# A minibinder against a Lachnoanaerobaculum AAA+ ATPase

Our target was an AAA+ ATPase domain-containing protein from Lachnoanaerobaculum, possibly just one domain of it: MKSTDIIDCKSDCETYIQFNLIKIKKNSKSIEIKNMKKLSEFIQKEKNGRITICGENGSGKSTILAVLKEKLGDDAYLFSQYLNLYFDGSDSDSKSSGEEVVIKLENILNKVYVKYLLLDEWDANLDKHNISILSSKIDDVAKHKLIIEVRHRNNK

We began with this 86-residue minibinder: EILFKSKSKNGYGYQVIKSKKNKKSGKPILSITIDKDYRIKYGGSKNIKSLIKEIKEKYKNIKTKEDRDKAISDILIIINRYELKQ

Predicted starting complex, target first:
Amino acid sequence: MKSTDIIDCKSDCETYIQFNLIKIKKNSKSIEIKNMKKLSEFIQKEKNGRITICGENGSGKSTILAVLKEKLGDDAYLFSQYLNLYFDGSDSDSKSSGEEVVIKLENILNKVYVKYLLLDEWDANLDKHNISILSSKIDDVAKHKLIIEVRHRNNK
Amino acid sequence: EILFKSKSKNGYGYQVIKSKKNKKSGKPILSITIDKDYRIKYGGSKNIKSLIKEIKEKYKNIKTKEDRDKAISDILIIINRYELKQ
Repeated sequence: MKSTDIIDCKSDCETYIQFNLIKIKKNSKSIEIKNMKKLSEFIQKEKNGRITICGENGSGKSTILAVLKEKLGDDAYLFSQYLNLYFDGSDSDSKSSGEEVVIKLENILNKVYVKYLLLDEWDANLDKHNISILSSKIDDVAKHKLIIEVRHRNNK
Repeated sequence: EILFKSKSKNGYGYQVIKSKKNKKSGKPILSITIDKDYRIKYGGSKNIKSLIKEIKEKYKNIKTKEDRDKAISDILIIINRYELKQ
């Protein structure tokens, strides 16, 4: 199944977001955001940085990204590891799902020119080494655009 | 199957494919290739004609690396829009 929270969402998905169960940080510093309106206003005023959204499954954290994508349109790109993205050349050696995510995300980070890059649980199936590498690349990109990521599991 | 820049056996190409399924016979909904001469080639399902028309209108004359990089970015953004609606 595709990213369930994103694809099954309708225009009223905001009502299912439980901000009291969600922690939001910008550049590793906690920020107080109580609802989708405040989050959207904050995001649209920022030019760059890394915003991290953490929360337990069922808190609606991935729904936040779907709502943002709808509001921001083509100014945003929504990445999910469940996108049907494949590399050129069917002759390539088979790669693990983690290797595919690394390659896809690296290319999106480098090739997609948007104001807002929305990363949905990019770390879910990656080992610690790949998470460290990609996180460093995300920090580099965050110097020039606004990254909003929903982490699979980070800190409760 | 969607393509990002990668080294292939015979040079460089980009192929953007949206597969409906992961079954062995899953047909691409969209196939877009940017060849070494920066020409965009289209294939896939008839059901995405509006997406192909939008890309054609925007990228009639790709002649430089910068044009190609912008086209790749815009194509990925357009597909992102279509994929989320479907």

The binder's second helix lay across the target's strand around Tyr77 and Leu78 and the loop holding Val112 and Tyr113. Its first strand met the target loop from Asn84 to Tyr86.

Nobody measured binding here; every structure and outcome came from computational prediction. A script chose the mutations, always in the binder, and each design was built on and compared with the best so far, the incumbent.

## The first strands and the second helix

We started with glutamate 1 to isoleucine, asparagine 80 to valine and leucine 84 to glutamate, for a large predicted loss. The model could no longer place the binder reliably. Binder Glu1 had rested on target Tyr86, Asn80 on target Tyr77 with a hydrogen bond to the Leu78 backbone, and Leu84 on target Lys69 and Leu78. Removing a polar partner and adding charge beside a leucine could both have been costly.

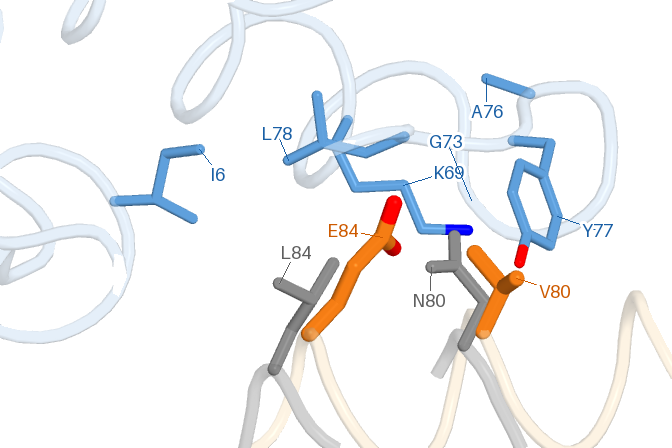
Asparagine 80 to valine and leucine 84 to glutamate on the earlier pose near target Lys69, Tyr77 and Leu78, with old side chains gray, new ones orange and target residues blue. These views use one predicted model apiece and draw its polar contacts as dashes; the description keeps to bonds found in a majority of the models.

Isoleucine 17 to methionine with leucine 76 to tyrosine was computed to be strongly unfavorable, leaving no trustworthy pose. Binder Ile17 had only grazed target Asn84, whereas Leu76 sat against target Val112, where a bulky ring may not have fitted.

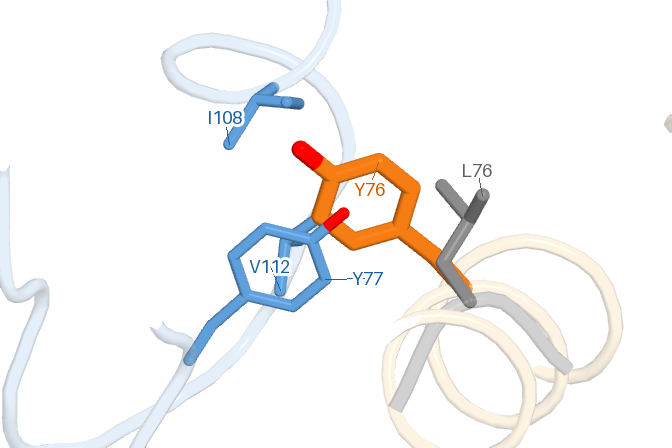
Leucine 76 to tyrosine on the earlier pose, near target Tyr77, Ile108 and Val112.

Next came glutamate 1 to isoleucine, aspartate 69 to glutamate and serine 73 to lysine, expected to hurt badly. The placement became uncertain. Binder Asp69 had been marginal, but Ser73 had lain against target Tyr113 and hydrogen-bonded to its backbone, a close approach probably ill-suited to a long lysine.

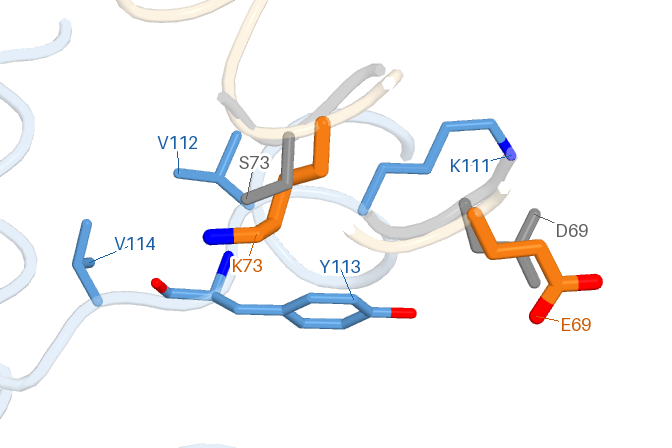
Serine 73 to lysine and aspartate 69 to glutamate on the earlier pose, beside target Lys111 through Val114.

Phenylalanine 4 to tyrosine with lysine 9 to arginine scored about level, and the incumbent stayed. Binder Phe4 had touched target Leu85 and the tyrosine did not, suggesting a dispensable contact. Position 9 made no lasting contact either way.

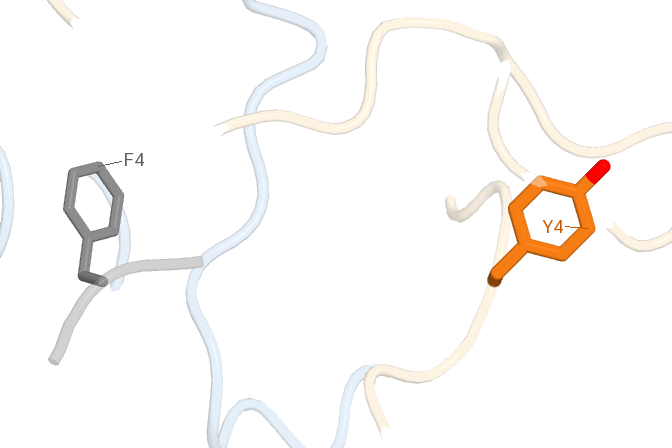
Phenylalanine 4 to tyrosine, with the old binder laid onto the new pose and no target residue close enough to draw.

## The binder's body and the helix face

Asparagine 22 to aspartate with isoleucine 48 to phenylalanine gave a predicted gain and became the incumbent. Neither position, in the second strand and first helix respectively, held a steady target contact before or after. Yet the pose shifted, bringing binder Ile79 and Glu83 against target Leu85. The effect was presumably indirect, and the contacts did not reveal which mutation caused it.

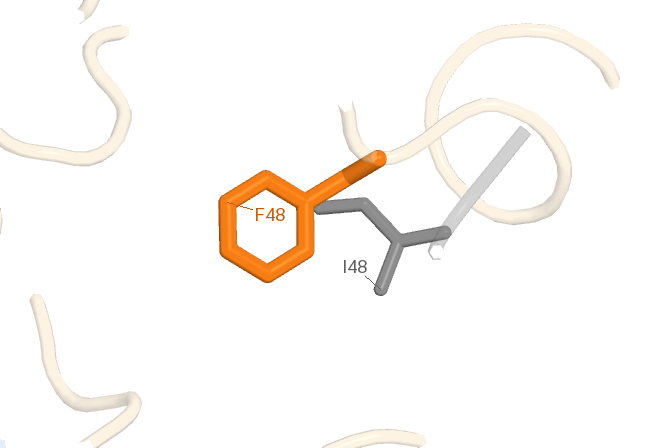
Isoleucine 48 to phenylalanine, with no target residue close enough to draw.

Aspartate 69 to histidine with leucine 84 to proline was inferior by the score. Position 69 still only brushed target Tyr113. Binder Leu84 had covered target Lys69, Leu78 and Leu83, and proline kept none of this; the pose moved and binder Glu83 left target Leu85. Proline, short and lacking a backbone NH, may also have disturbed the helix end.

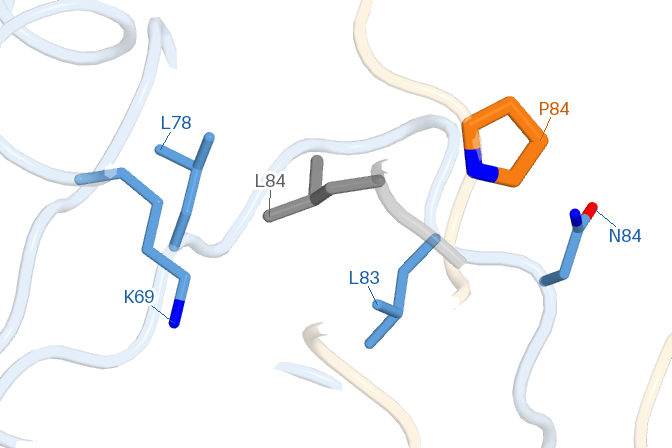
Leucine 84 to proline, near target Lys69, Leu78, Leu83 and Asn84.

A large predicted loss followed phenylalanine 4 to methionine, lysine 18 to threonine and serine 73 to aspartate. No dependable pose emerged. Of these binder positions, only Ser73 had been engaged in the incumbent, at target Tyr113. Aspartate lacks serine's hydroxyl and would bring a charge close to that backbone, making it the likeliest culprit.

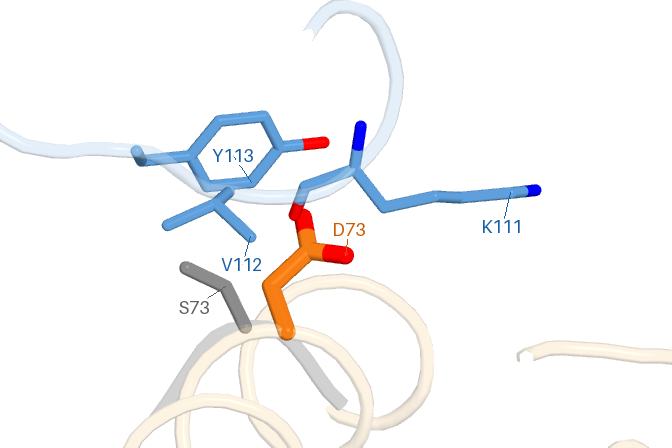
Serine 73 to aspartate on the earlier pose, beside target Lys111, Val112 and Tyr113.

Lysine 18 to arginine, serine 73 to leucine and asparagine 80 to histidine were together expected to hurt severely, and the model settled on no clear arrangement. Binder Lys18 had no steady partner, but the other mutations replaced the side chains bonding to the target backbone at Tyr113 and Leu78. Leucine offers no side-chain hydrogen bond, and histidine has a different reach.

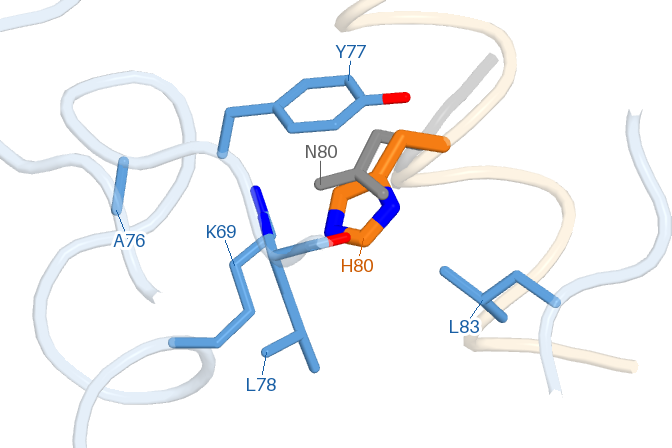
Asparagine 80 to histidine on the earlier pose, near target Lys69, Tyr77 and Leu78.

## The strands and the C-terminal end

The design with serine 19 to glutamine, tyrosine 38 to glutamine and lysine 53 to glutamate was superior by the score and took over as incumbent. None of the original residues had steadily contacted the target. Now binder Gln38, in the fourth strand, hydrogen-bonded to target Lys111, a natural partner for its amide oxygen, while positions 19 and 53 stayed unengaged.

The pose shifted too. Binder Lys24 formed a salt bridge with target Asp93, Ile40 settled on target Phe87, and Lys41 paired backbone to backbone with target Tyr86, although binder Glu83 left target Leu85. This broader interface plausibly explained the gain, but no mutation was tested alone.

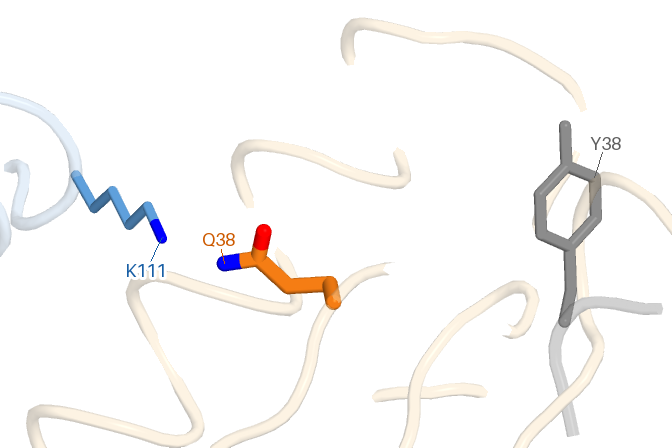
Tyrosine 38 to glutamine near target Lys111, with the old binder laid onto the new pose.

Glutamate 83 to isoleucine with glutamine 86 to tryptophan was computed to be unfavorable. Isoleucine kept the contact with target Leu83 but lost glutamate's packing and hydrogen bond at target Asn84, which likely mattered. Tryptophan gave up a faint touch on target Lys10. New contacts, from binder Arg39 to target Asp88 and binder Ile72 to target Lys111, did not compensate.

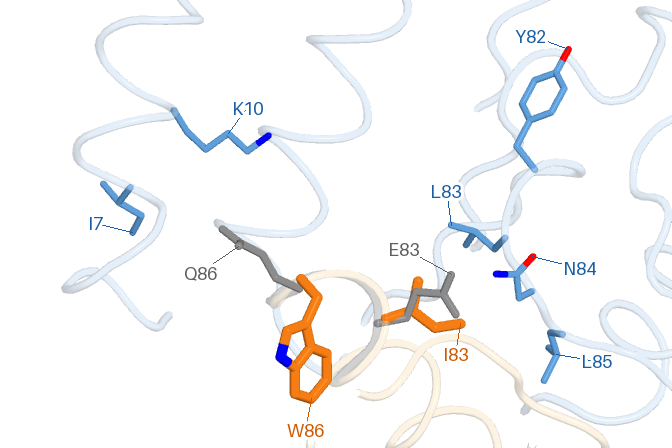
Glutamate 83 to isoleucine and glutamine 86 to tryptophan, near target Lys10, Leu83 and Asn84.

Lysine 70 to alanine, asparagine 80 to tyrosine and glutamate 83 to leucine produced a steep predicted loss, with no credible pose. Binder Lys70 had scarcely reached target Tyr113, so suspicion fell on replacing the polar residues that bonded to the target backbone at Leu78 and Asn84.

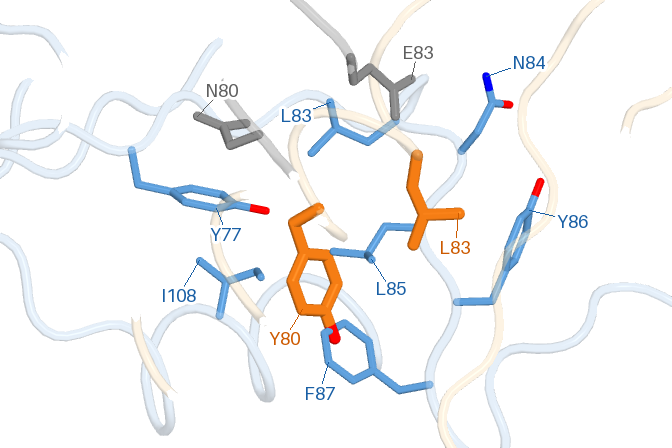
Asparagine 80 to tyrosine and glutamate 83 to leucine on the earlier pose, near target Tyr77, Leu83 and Asn84.

Asparagine 80 to leucine with leucine 84 to alanine was expected to hurt. Binder Leu80 still lay on target Tyr77 but lost the bond to Leu78, and alanine seemed too short to reach target Lys69 and Leu78. Binder Ile77 also left target Asp74, and Glu83 left target Asn84, apparently outweighing new contacts from binder Arg39 and Ile72.

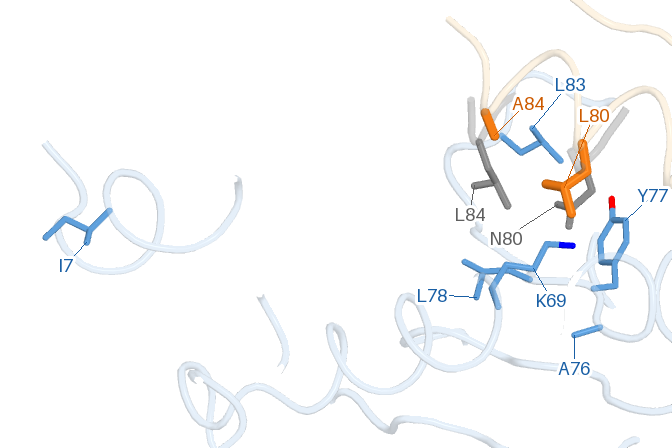
Asparagine 80 to leucine and leucine 84 to alanine, near target Lys69, Tyr77 and Leu78.

Leucine 76 to methionine with arginine 81 to lysine came out inferior by the score. Methionine kept target Phe87 and Val112, trading Leu85 for Ile108 and Lys111, and binder Ile72 also reached target Lys111. Lysine retained its charge but not the salt bridge to target Asp74, perhaps because arginine's longer, forked side chain suited that gap better.

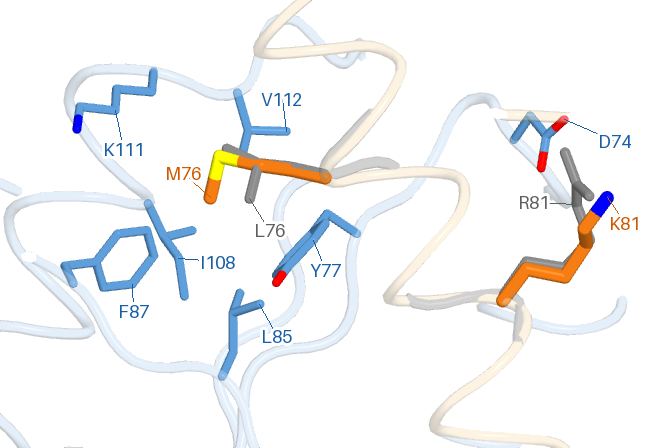
Leucine 76 to methionine and arginine 81 to lysine, near target Asp74, Leu85, Phe87 and Val112.

Arginine 39 to isoleucine, serine 73 to arginine and asparagine 80 to glycine were computed to be highly unfavorable, and the docking became unreliable. Binder Arg39 had only skimmed target Tyr86 through Asp88. More probably, arginine crowded target Tyr113, or glycine loosened the helix while leaving target Tyr77 uncovered.

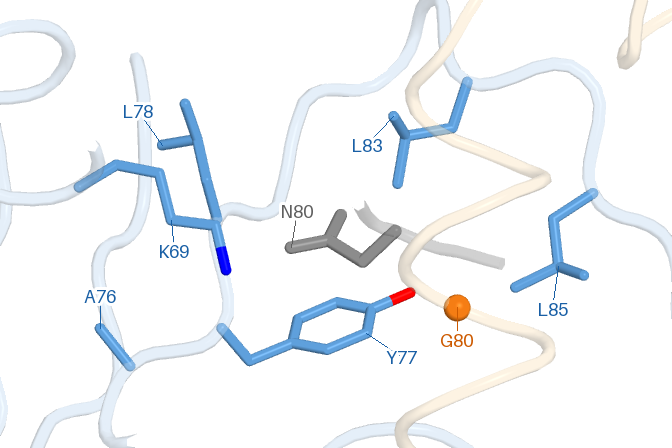
Asparagine 80 to glycine on the earlier pose, near target Tyr77 and Leu78.

Aspartate 69 to leucine, asparagine 80 to tyrosine and leucine 84 to tyrosine brought a large predicted loss. Binder Tyr80 actually kept the hydrogen bond to target Leu78 and touched more of the target than asparagine had. But binder Tyr84 only grazed target Lys69 and Glu70, Leu69 largely withdrew from target Tyr113, and Glu83 lost its bond to target Asn84. Keeping the Leu78 bond was evidently not enough.

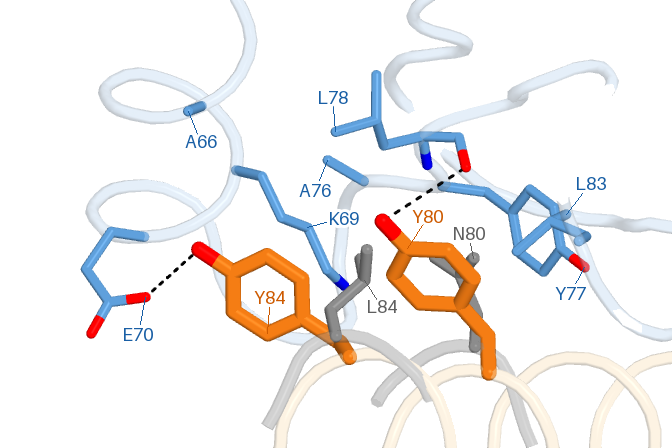
Asparagine 80 and leucine 84 each to tyrosine, near target Lys69, Glu70, Tyr77 and Leu78.

## The target's loops and Asp74

Lysine 24 to phenylalanine with isoleucine 79 to threonine was far inferior by the score. Uncharged phenylalanine lost the salt bridge to target Asp93, and the smaller, more polar threonine lost target Leu85. The pose moved, and binder Gln38, Ile40 and Lys41 lost their interactions with target Lys111, Phe87 and Tyr86. A new hydrogen bond from binder Asn80 to target Lys69 was little recompense.

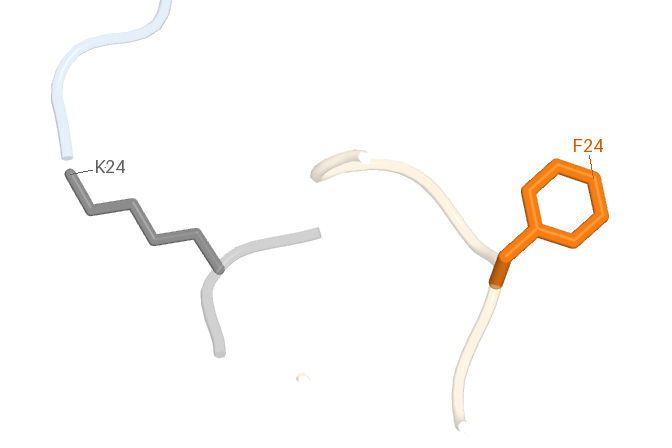
Lysine 24 to phenylalanine, with the old binder laid onto the new pose and no target residue close enough to draw.

Valine 16 to phenylalanine, glutamine 38 to tyrosine and aspartate 69 to glutamate were expected to hurt greatly. Binder Phe16 gained only a glancing touch on target Tyr86, Glu69 loosened from target Tyr113, and Tyr38 lost the bond to target Lys111. The pose shifted, undoing the links from binder Lys24, Ile40 and Lys41 to target Asp93, Phe87 and Tyr86. That fitted a role for glutamine in holding the pose, without proving one.

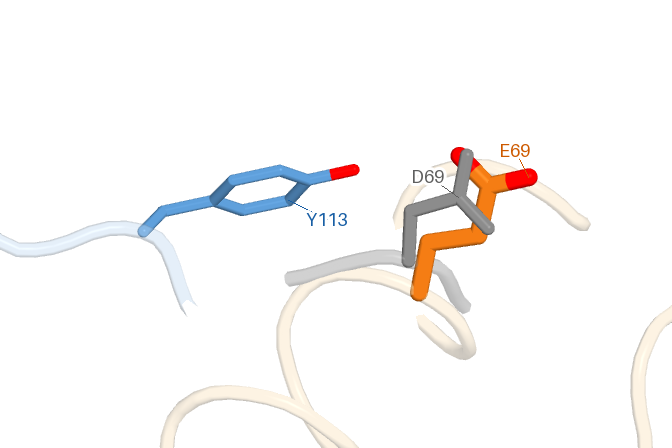
Aspartate 69 to glutamate, beside target Tyr113.

With arginine 39 to lysine, asparagine 80 to methionine and arginine 81 to glutamate, the predicted loss was large and the placement unresolved. The first mutation was conservative, at a marginal contact. Methionine removed the amide facing target Leu78, and glutamate put a negative charge opposite target Asp74, probably turning attraction into repulsion.

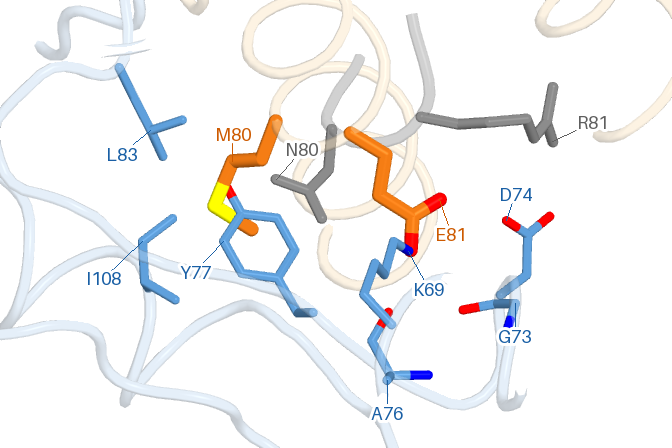
Asparagine 80 to methionine and arginine 81 to glutamate on the earlier pose, near target Asp74 and Tyr77.

## The interface as a whole

The overall best carried asparagine 22 to aspartate, isoleucine 48 to phenylalanine, serine 19 to glutamine, tyrosine 38 to glutamine and lysine 53 to glutamate. It was far superior to the start by the score, with a confidently predicted interface.

Its sequence was: EILFKSKSKNGYGYQVIKQKKDKKSGKPILSITIDKDQRIKYGGSKNFKSLIEEIKEKYKNIKTKEDRDKAISDILIIINRYELKQ

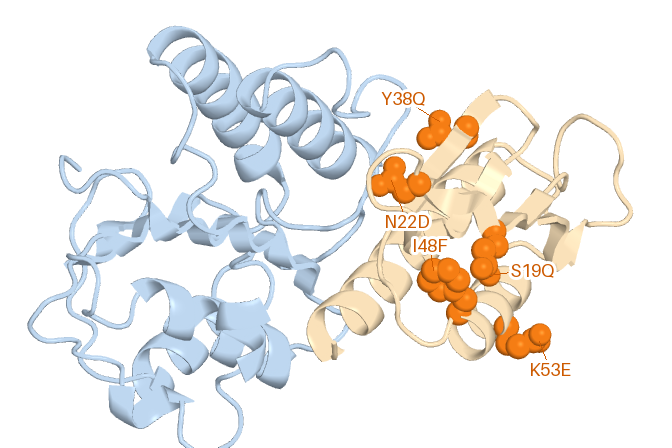
The final complex, with the target pale blue, the binder pale orange and side chains differing from the start as orange spheres.

So what did this target want? Mutations came in groups, so each preference remained an inference. On the binder's second helix, the predictions favored aliphatic residues: Leu76, Ile77 and Ile79 over the patch formed by target Leu85, Phe87, Val112 and Val114, and Leu84 against target Lys69 and Leu78. Around them they favored fitted polar side chains, with binder Ser73, Asn80 and Glu83 bonding to the target backbone at Tyr113, Leu78 and Asn84, and binder Arg81 facing target Asp74.

They also favored a fourth strand alongside the target's loop, with binder Lys41 and Gly43 pairing with the backbone of target Tyr86 and Asn84, and binder Ile40 on target Phe87. Binder Gln38 supplied an amide for target Lys111, while Lys24 and Lys41 supplied positive charges for target Asp93 and Asp91.

The predictions argued against larger residues at binder position 73, any tested replacement of Asn80 or Leu84, an aromatic ring at 76, an acid at 81, and trading the polar contacts at 24 and 83 for hydrophobic bulk.